# Designing a minibinder against an ABM domain-containing protein

The target is an ABM domain-containing protein from Enterobacterales.

Target sequence: MSEAITIVATIIAKSGEADTVEQALRNAVRDVHGEPGCEQYTLHKDLDKPGQFVMVERWGSEAQLQQHSEAPAFLRLVEEIKDRAELQVTKLKVLAG

Starting binder: QTFEELLAENFPDPETRELGFEVLRRNPSLRNISPAAIPIFKGMMRVFIADLRKEKEREARNQ

A model of the two together, with the target as the first chain:
């Protein structure tokens, strides 16, 4: 049985902040890949909404997601974007596929 | 469960909890984090609370 968790995070940069926010997100991609349980951490750009990004993530377990949320790469990302972007976060379980 | 309840459960220290309530008041978009994503909420709140605490400490020193 799969314990895997999917996270879909939408990051909406404030006016004039899109390039800074993208760079912070790219740095997170570089740094998060090596974390325990990281099965996917892929950054996407919305093709219709300038300055809007989506991170699609998969974590092997709830505990590994929790470790990620306490790890330096995540905390640094939050510090870098908290005044430059708004977030929407959805947590999902895989049902099929 | 409300975000206020999530905050009280996950940050039981009263001083930290009150800073967290102020963070939510200043940053209403944090409510767009799914309540099922508790670890993400906690990690983000930790950063916001730490920044607010530093701000208040600087203000106290400058008086």
């Amino acid at each position: 049985m799969s314990e895997a968790i999917t996270i879909v995070a939408t990051i909406i940069a404030k006016s004039g902040e899109a390039d800074t926010v993208e760079q912070a997100l790219r740095n997170a991609v570089r740094d998060v890949h090596g974390e325990p349980g990281c099965e996917q951490y892929t950054l996407h750009k919305d093709l219709d909404k300038p300055g809007q990004f989506v991170m699609v993530e998969r974590w092997g377990s709830e505990a590994q997601l929790q470790q990620h949320s306490e790890a330096p790469a995540f905390l640094r990302l939050v510090e870098e974007i908290k005044d430059r972007a708004e977030l929407q976060v959805t947590k999902l379980k895989v049902l099929a596929g | 469960q409300t975000f206020e309840e999530l905050l009280a459960e996950n940050f039981p220290d009263p001083e930290t909890r009150e800073l967290g309530f102020e963070v939510l008041r200043r940053n209403p978009s944090l409510r767009n984090i799914s309540p099922a994503a508790i670890p993400i909420f906690k990690g983000m709140m930790r950063v916001f609370i730490a920044d607010l605490r530093k701000e208040k400490e600087r203000e106290a020193r400058n008086q």

All structures and binding effects here are computed predictions, not laboratory measurements.

## 1. A36G/I40L

Problem: Binder loop residue Ala36 touches target Lys91, while Ile40 in helix 4 meets target Phe74 and Val89. What does A36G/I40L do?

Solution: Predicted binding is reduced, so the starting design remains the baseline. Gly36 keeps a backbone hydrogen bond to Lys91 but loses the packing, and Leu40 touches target Ile7, Leu65, Ser69 and Phe74. Glycine may loosen the loop, though either edit could be responsible.

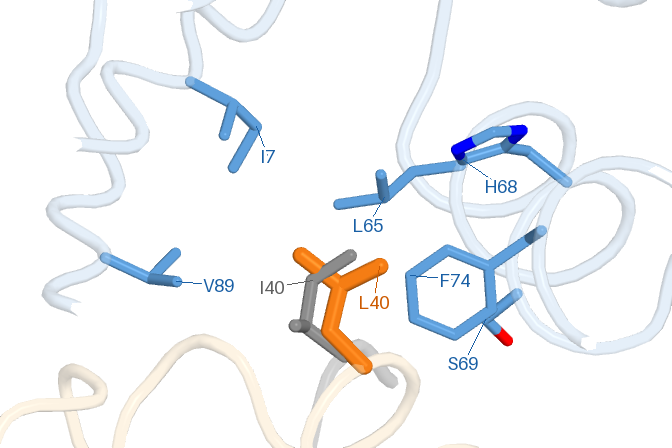
I40L near target Ile7, Leu65 and Phe74, with the old side chain gray, the new one orange and target residues blue. Throughout, dashed lines are the polar contacts of just the one model drawn; the text follows the consensus of the predictions, so the two can differ.

## 2. P39S

Problem: Pro39, in binder helix 4, rests against target Gln66 and makes a backbone hydrogen bond to target Ser69. How does P39S fare?

Solution: Predicted affinity rises, and this variant becomes the baseline. Ser39 keeps the same contacts, so they do not explain the gain.

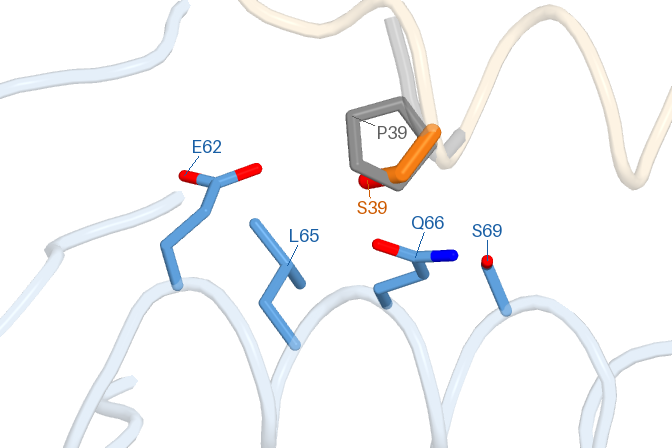
P39S beside target Gln66 and Ser69.

## 3. N32Q/R46S/F48D

Problem: Asn32, in binder helix 3, touches target Gln88 and pairs backbones with target Val89. In helix 4, Arg46 grazes target Glu70 and Phe48 lies against target Lys82. What follows from N32Q/R46S/F48D?

Solution: Predicted affinity falls sharply, and the baseline stands. The variant cannot be placed reliably on the target. Replacing an aromatic ring with a carboxylate is a plausible cause, but it is not isolated.

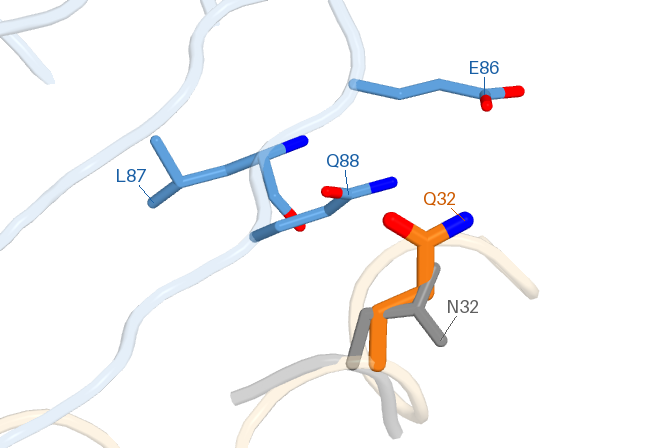
N32Q near target Glu86, Leu87 and Gln88, with the variant overlaid on the baseline pose.

## 4. I40F

Problem: Binder Ile40 now sits among target Ile7, Leu65, Phe74 and Val89. How does this hydrophobic pocket respond to I40F?

Solution: The modelled interface deteriorates, so Ile40 stays. Phe40 keeps those neighbours and also reaches target His68. The rigid ring may be too bulky to fit comfortably.

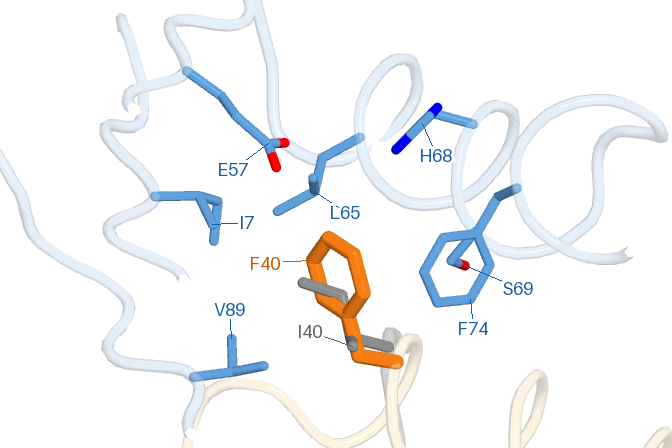
I40F among target Ile7, Leu65, His68, Phe74 and Val89.

## 5. I40L/M44I

Problem: Binder Ile40 occupies that pocket, and a turn along helix 4, Met44 touches target Phe74, Val78 and Leu87. What happens with I40L/M44I?

Solution: Predicted binding is improved, and both edits join the baseline. Leu40 exchanges target Val89 for Ser69, while Ile44 keeps Phe74 and Val78 but leaves Leu87. The less flexible isoleucine may complement the reshaped packing at position 40. Since I40L also appears in the inferior variant 1, the credit belongs to the pair.

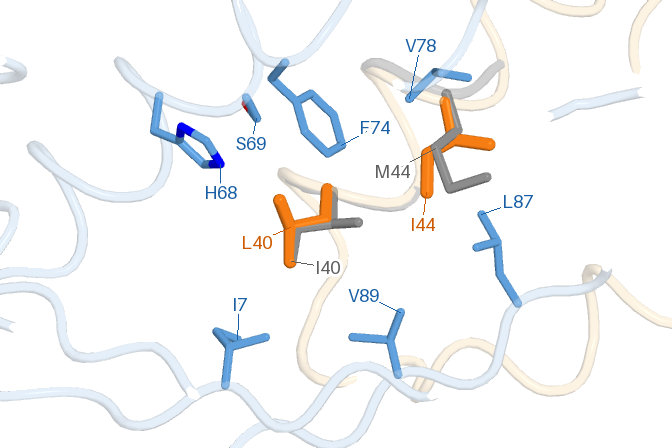
I40L/M44I near target Ile7, Ser69, Phe74, Val78 and Leu87.

## 6. I44K

Problem: Binder Ile44 lies against target Phe74 and Val78. What is the effect of I44K?

Solution: Predicted affinity decreases steeply, and Ile44 is retained. No dependable binding pose emerges. Lysine probably pays heavily for bringing a charge out of water and onto a nonpolar patch.

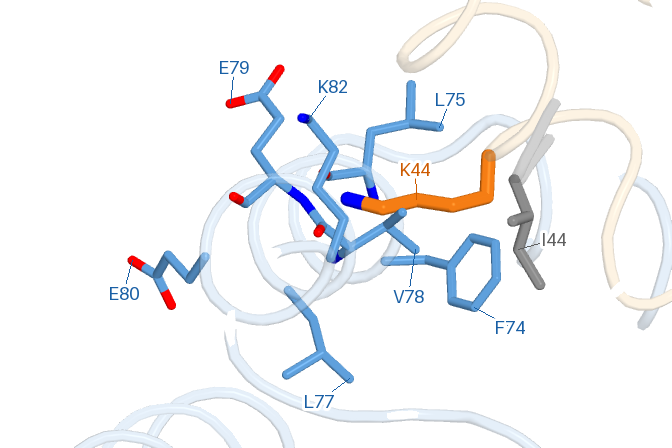
I44K near target Phe74 and Val78, with the variant superimposed on the baseline pose.

## 7. A36D/F48D

Problem: Binder Ala36 and Phe48 touch target Lys91 and Lys82, respectively. How does A36D/F48D, placing an acid by each lysine, perform?

Solution: It is far inferior by the score, and neither edit is kept. Asp36 retains only its backbone hydrogen bond, and Asp48 hardly reaches Lys82. The likely cost is lost packing, with no salt bridge to compensate.

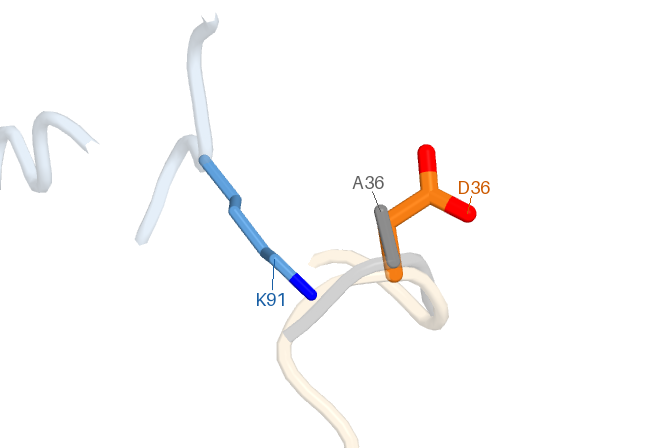
A36D beside target Lys91.

## 8. S29Y

Problem: Ser29, in binder helix 3, contacts Glu86 on a target strand. What does the larger side chain of S29Y do?

Solution: Predicted binding is essentially unchanged, and Ser29 stays. Tyr29 still touches only Glu86, suggesting that the ring finds nothing more to grip.

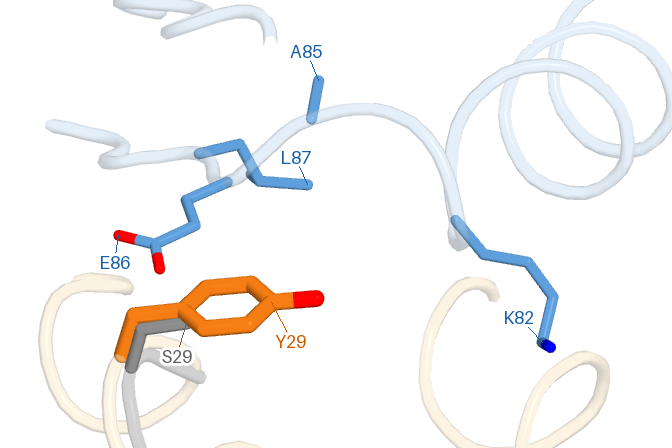
S29Y near target Glu86 and Leu87.

## 9. S39N/L40F/I44M

Problem: Binder Ser39 meets target Gln66 and Ser69, Leu40 fills the pocket, and Ile44 covers target Phe74 and Val78. How does S39N/L40F/I44M compare?

Solution: Predicted binding is greatly reduced, and the baseline holds. Asn39 adds hydrogen bonds to target Glu62, Gln66 and Lys91, Phe40 adds target His68 and Val89, and Met44 regains target Leu87. Binder Ala37 shifts from Lys91 to Val89. These richer contacts do not explain the loss, although variant 4 suggests that Phe40 contributes.

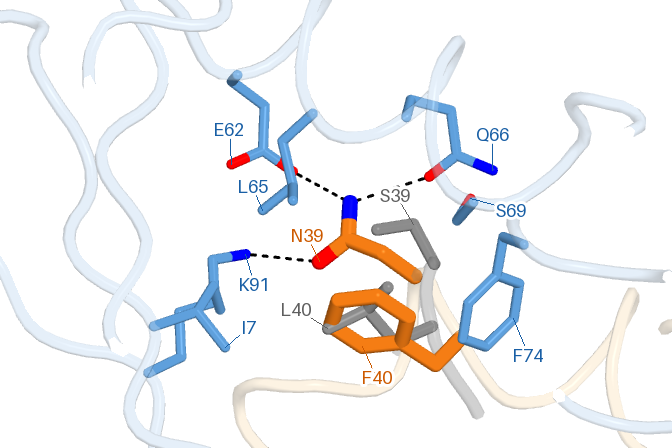
S39N/L40F near target Glu62, Leu65, Gln66, Phe74 and Lys91.

## 10. F3H/L7I/D51S

Problem: Phe3 and Leu7, in binder helix 1, make no lasting target contact. Asp51, in helix 4, forms a salt bridge with target Lys82 and lies near target Asp83. What comes of F3H/L7I/D51S?

Solution: Predicted affinity increases, and all three edits enter the baseline. Ser51 touches and hydrogen-bonds to Lys82, while His3 and Ile7 remain off the interface. Relief of repulsion from Asp83 may outweigh the lost salt bridge, though the helix 1 edits could act indirectly.

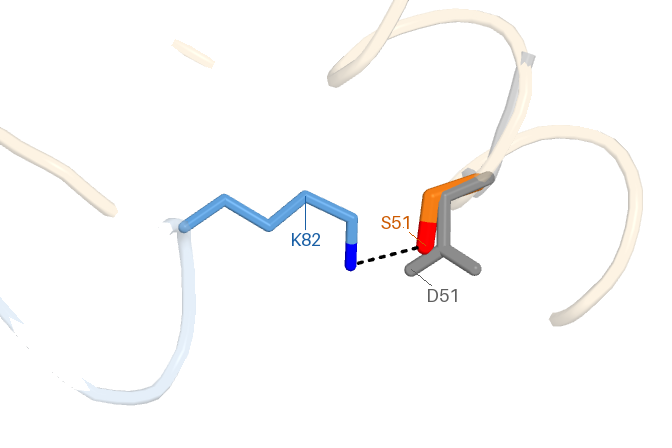
D51S beside target Lys82.

## 11. S39P

Problem: Binder Ser39 still contacts target Gln66 and Ser69. What does restoring proline with S39P do in this baseline?

Solution: Predicted binding is about the same, so Ser39 remains. Pro39 keeps those contacts and adds target Leu65. Serine's earlier advantage seems to depend on the surrounding sequence.

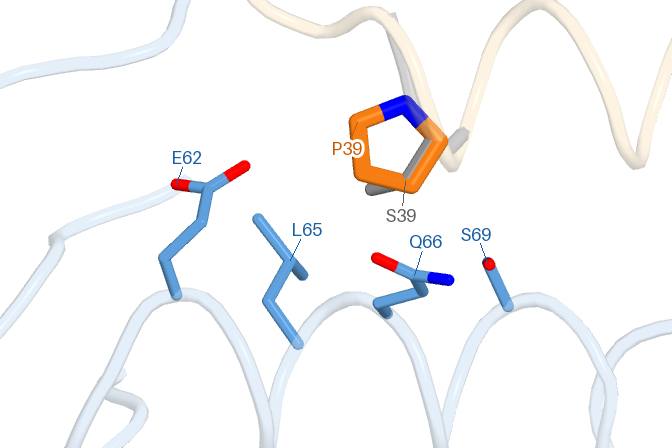
S39P near target Leu65, Gln66 and Ser69.

## 12. N32V/I33L/F48E

Problem: Binder Asn32 and loop residue Ile33 lie along the target strand at Gln88 and Val89, while Phe48 meets target Lys82. What results from N32V/I33L/F48E?

Solution: The modelled interface deteriorates severely, and the edits are dropped. Val32 loses the backbone hydrogen bond to Val89, Leu33 adds target Leu87, and Glu48 touches Lys82 without a salt bridge. Binder Ala37 also leaves target Lys91. Weaker backbone pairing and the missing ring may both matter.

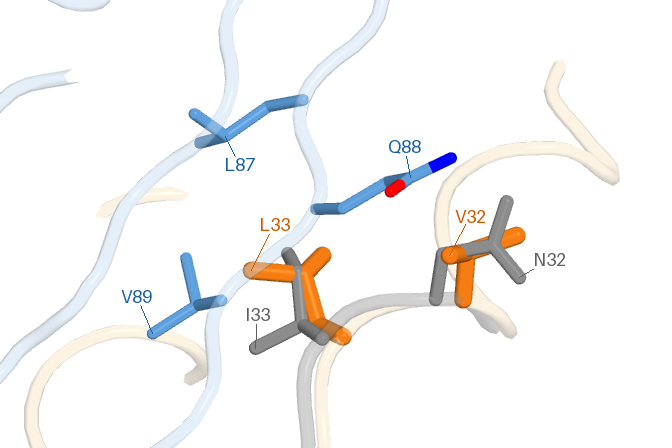
N32V/I33L along target Leu87, Gln88 and Val89.

## 13. S29K/I44L/V47W

Problem: Binder Ser29 touches target Glu86, and Ile44 touches target Phe74 and Val78. Val47, in helix 4, sits among target Leu75, Val78, Glu79 and Lys82. How does S29K/I44L/V47W fare?

Solution: Predicted affinity falls a long way, leaving the baseline in place. The binder's position becomes uncertain. Tryptophan may overfill valine's space, but the other edits cannot be excluded.

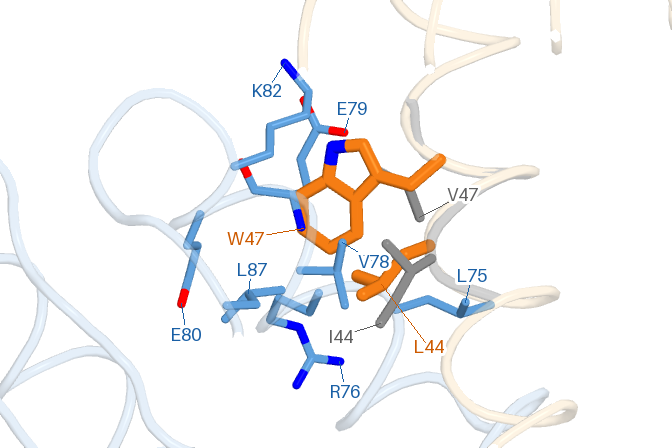
I44L/V47W near target Leu75, Val78 and Glu79, with the variant overlaid on the baseline pose.

## 14. A37M/S39F

Problem: Binder loop residue Ala37 touches target Lys91, and Ser39 meets target Gln66 and Ser69. What does A37M/S39F change?

Solution: Predicted binding is strongly reduced, and neither edit carries forward. Met37 gains target Ile7 and Val89, but Phe39 loses the hydrogen bond to Ser69. Binder Leu40 leaves target Ile7 and Leu65 for Val89, suggesting that the added bulk shifts it within the pocket.

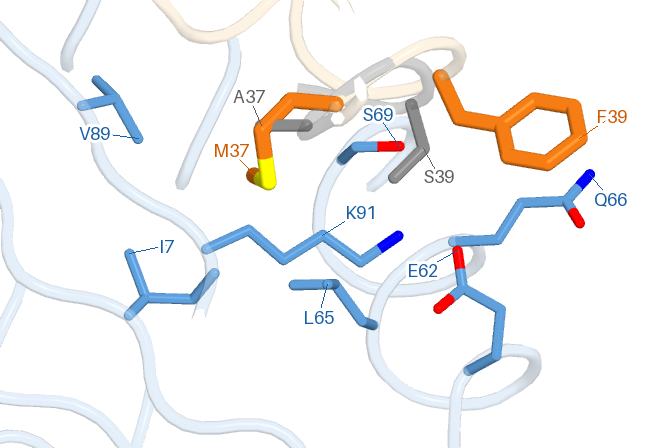
A37M/S39F near target Ile7, Gln66, Ser69, Val89 and Lys91.

## 15. I33V

Problem: Binder Ile33 leans on target Val89. Does shortening it with I33V matter?

Solution: Predicted affinity holds roughly level, and the baseline keeps Ile33. Valine still reaches Val89, so the extra carbon appears dispensable.

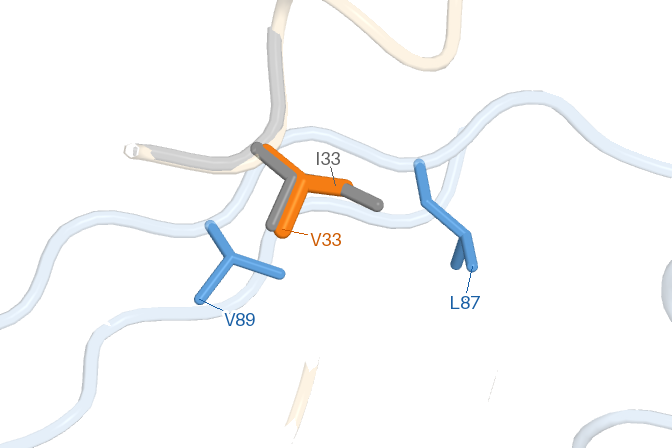
I33V beside target Leu87 and Val89.

## 16. S39P/R46K

Problem: Binder Ser39 contacts target Gln66 and Ser69, while Arg46 only brushes target Glu70. What is the effect of S39P/R46K?

Solution: Predicted binding is practically unchanged, and the baseline stays. Pro39 again adds target Leu65, and Lys46 has no persistent partner on the target. The Glu70 contact probably contributes little.

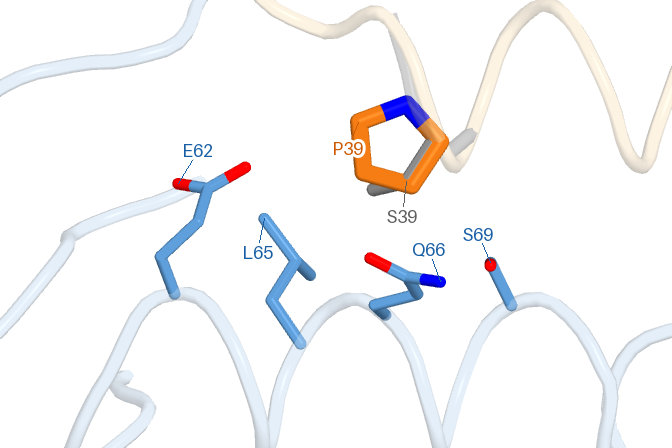
S39P beside target Glu62, Leu65, Gln66 and Ser69.

## 17. I44F/V47W

Problem: Binder Ile44 and Val47 together cover target Phe74, Leu75, Val78, Glu79 and Lys82. What happens when I44F/V47W makes both aromatic?

Solution: The variant is far inferior by the score and is set aside. The binder adopts a different pose: Phe44 touches Phe74 and pairs backbones with target Ser69, while Trp47 reaches only Leu75. The rings probably cannot fit between the helices as previously arranged.

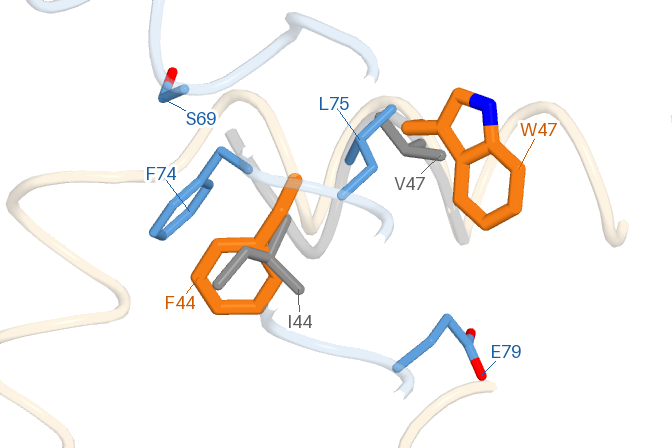
I44F/V47W near target Ser69, Phe74 and Leu75, with the baseline binder overlaid on the new pose.

## What the target wants from a binder

The best design overall is variant 10: QTHEELIAENFPDPETRELGFEVLRRNPSLRNISPAAISLFKGIMRVFIASLRKEKEREARNQ

It carries F3H/L7I/P39S/I40L/M44I/D51S. Its predicted binding is greatly improved over the start, and its interface is modelled with confidence.

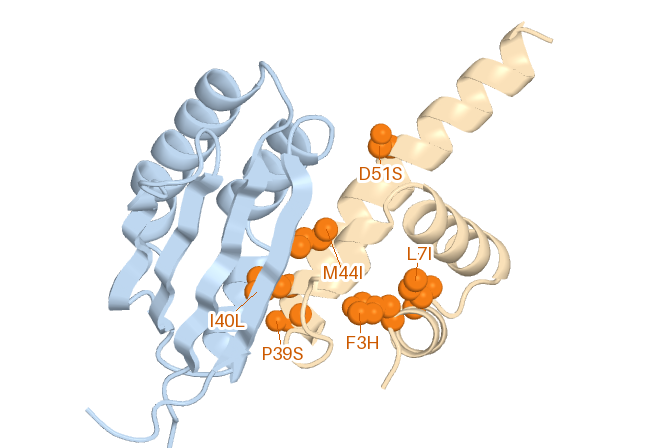
The final complex, with the target pale blue, the binder pale orange and side chains that differ from the start as orange spheres.

The predictions favor moderately sized aliphatic side chains along binder helix 4: Leu40 against target Ile7, Leu65 and Phe74, paired with Ile44 on target Phe74 and Val78, followed by Val47 near target Leu75. Beside target Lys82, they favor Phe48 and a neutral Ser51, although neither position is tested alone.

At the target strand, the preferred models keep backbone hydrogen bonds from binder Asn32 and Ser34 to target Val89, and from binder Ala36 to target Lys91. Compact residues suit the adjoining binder positions: alanine at 37, and serine or proline at 39. Binder positions 29, 33 and 46 tolerate tyrosine, valine and lysine, respectively.

The predictions argue most directly against phenylalanine at binder position 40 and lysine at 44. Combined edits also caution against aromatic rings at 44 and 47, acids at 48, and added bulk at 37 and 39. On this surface, the models appear to reward a comfortable fit more than additional contacts.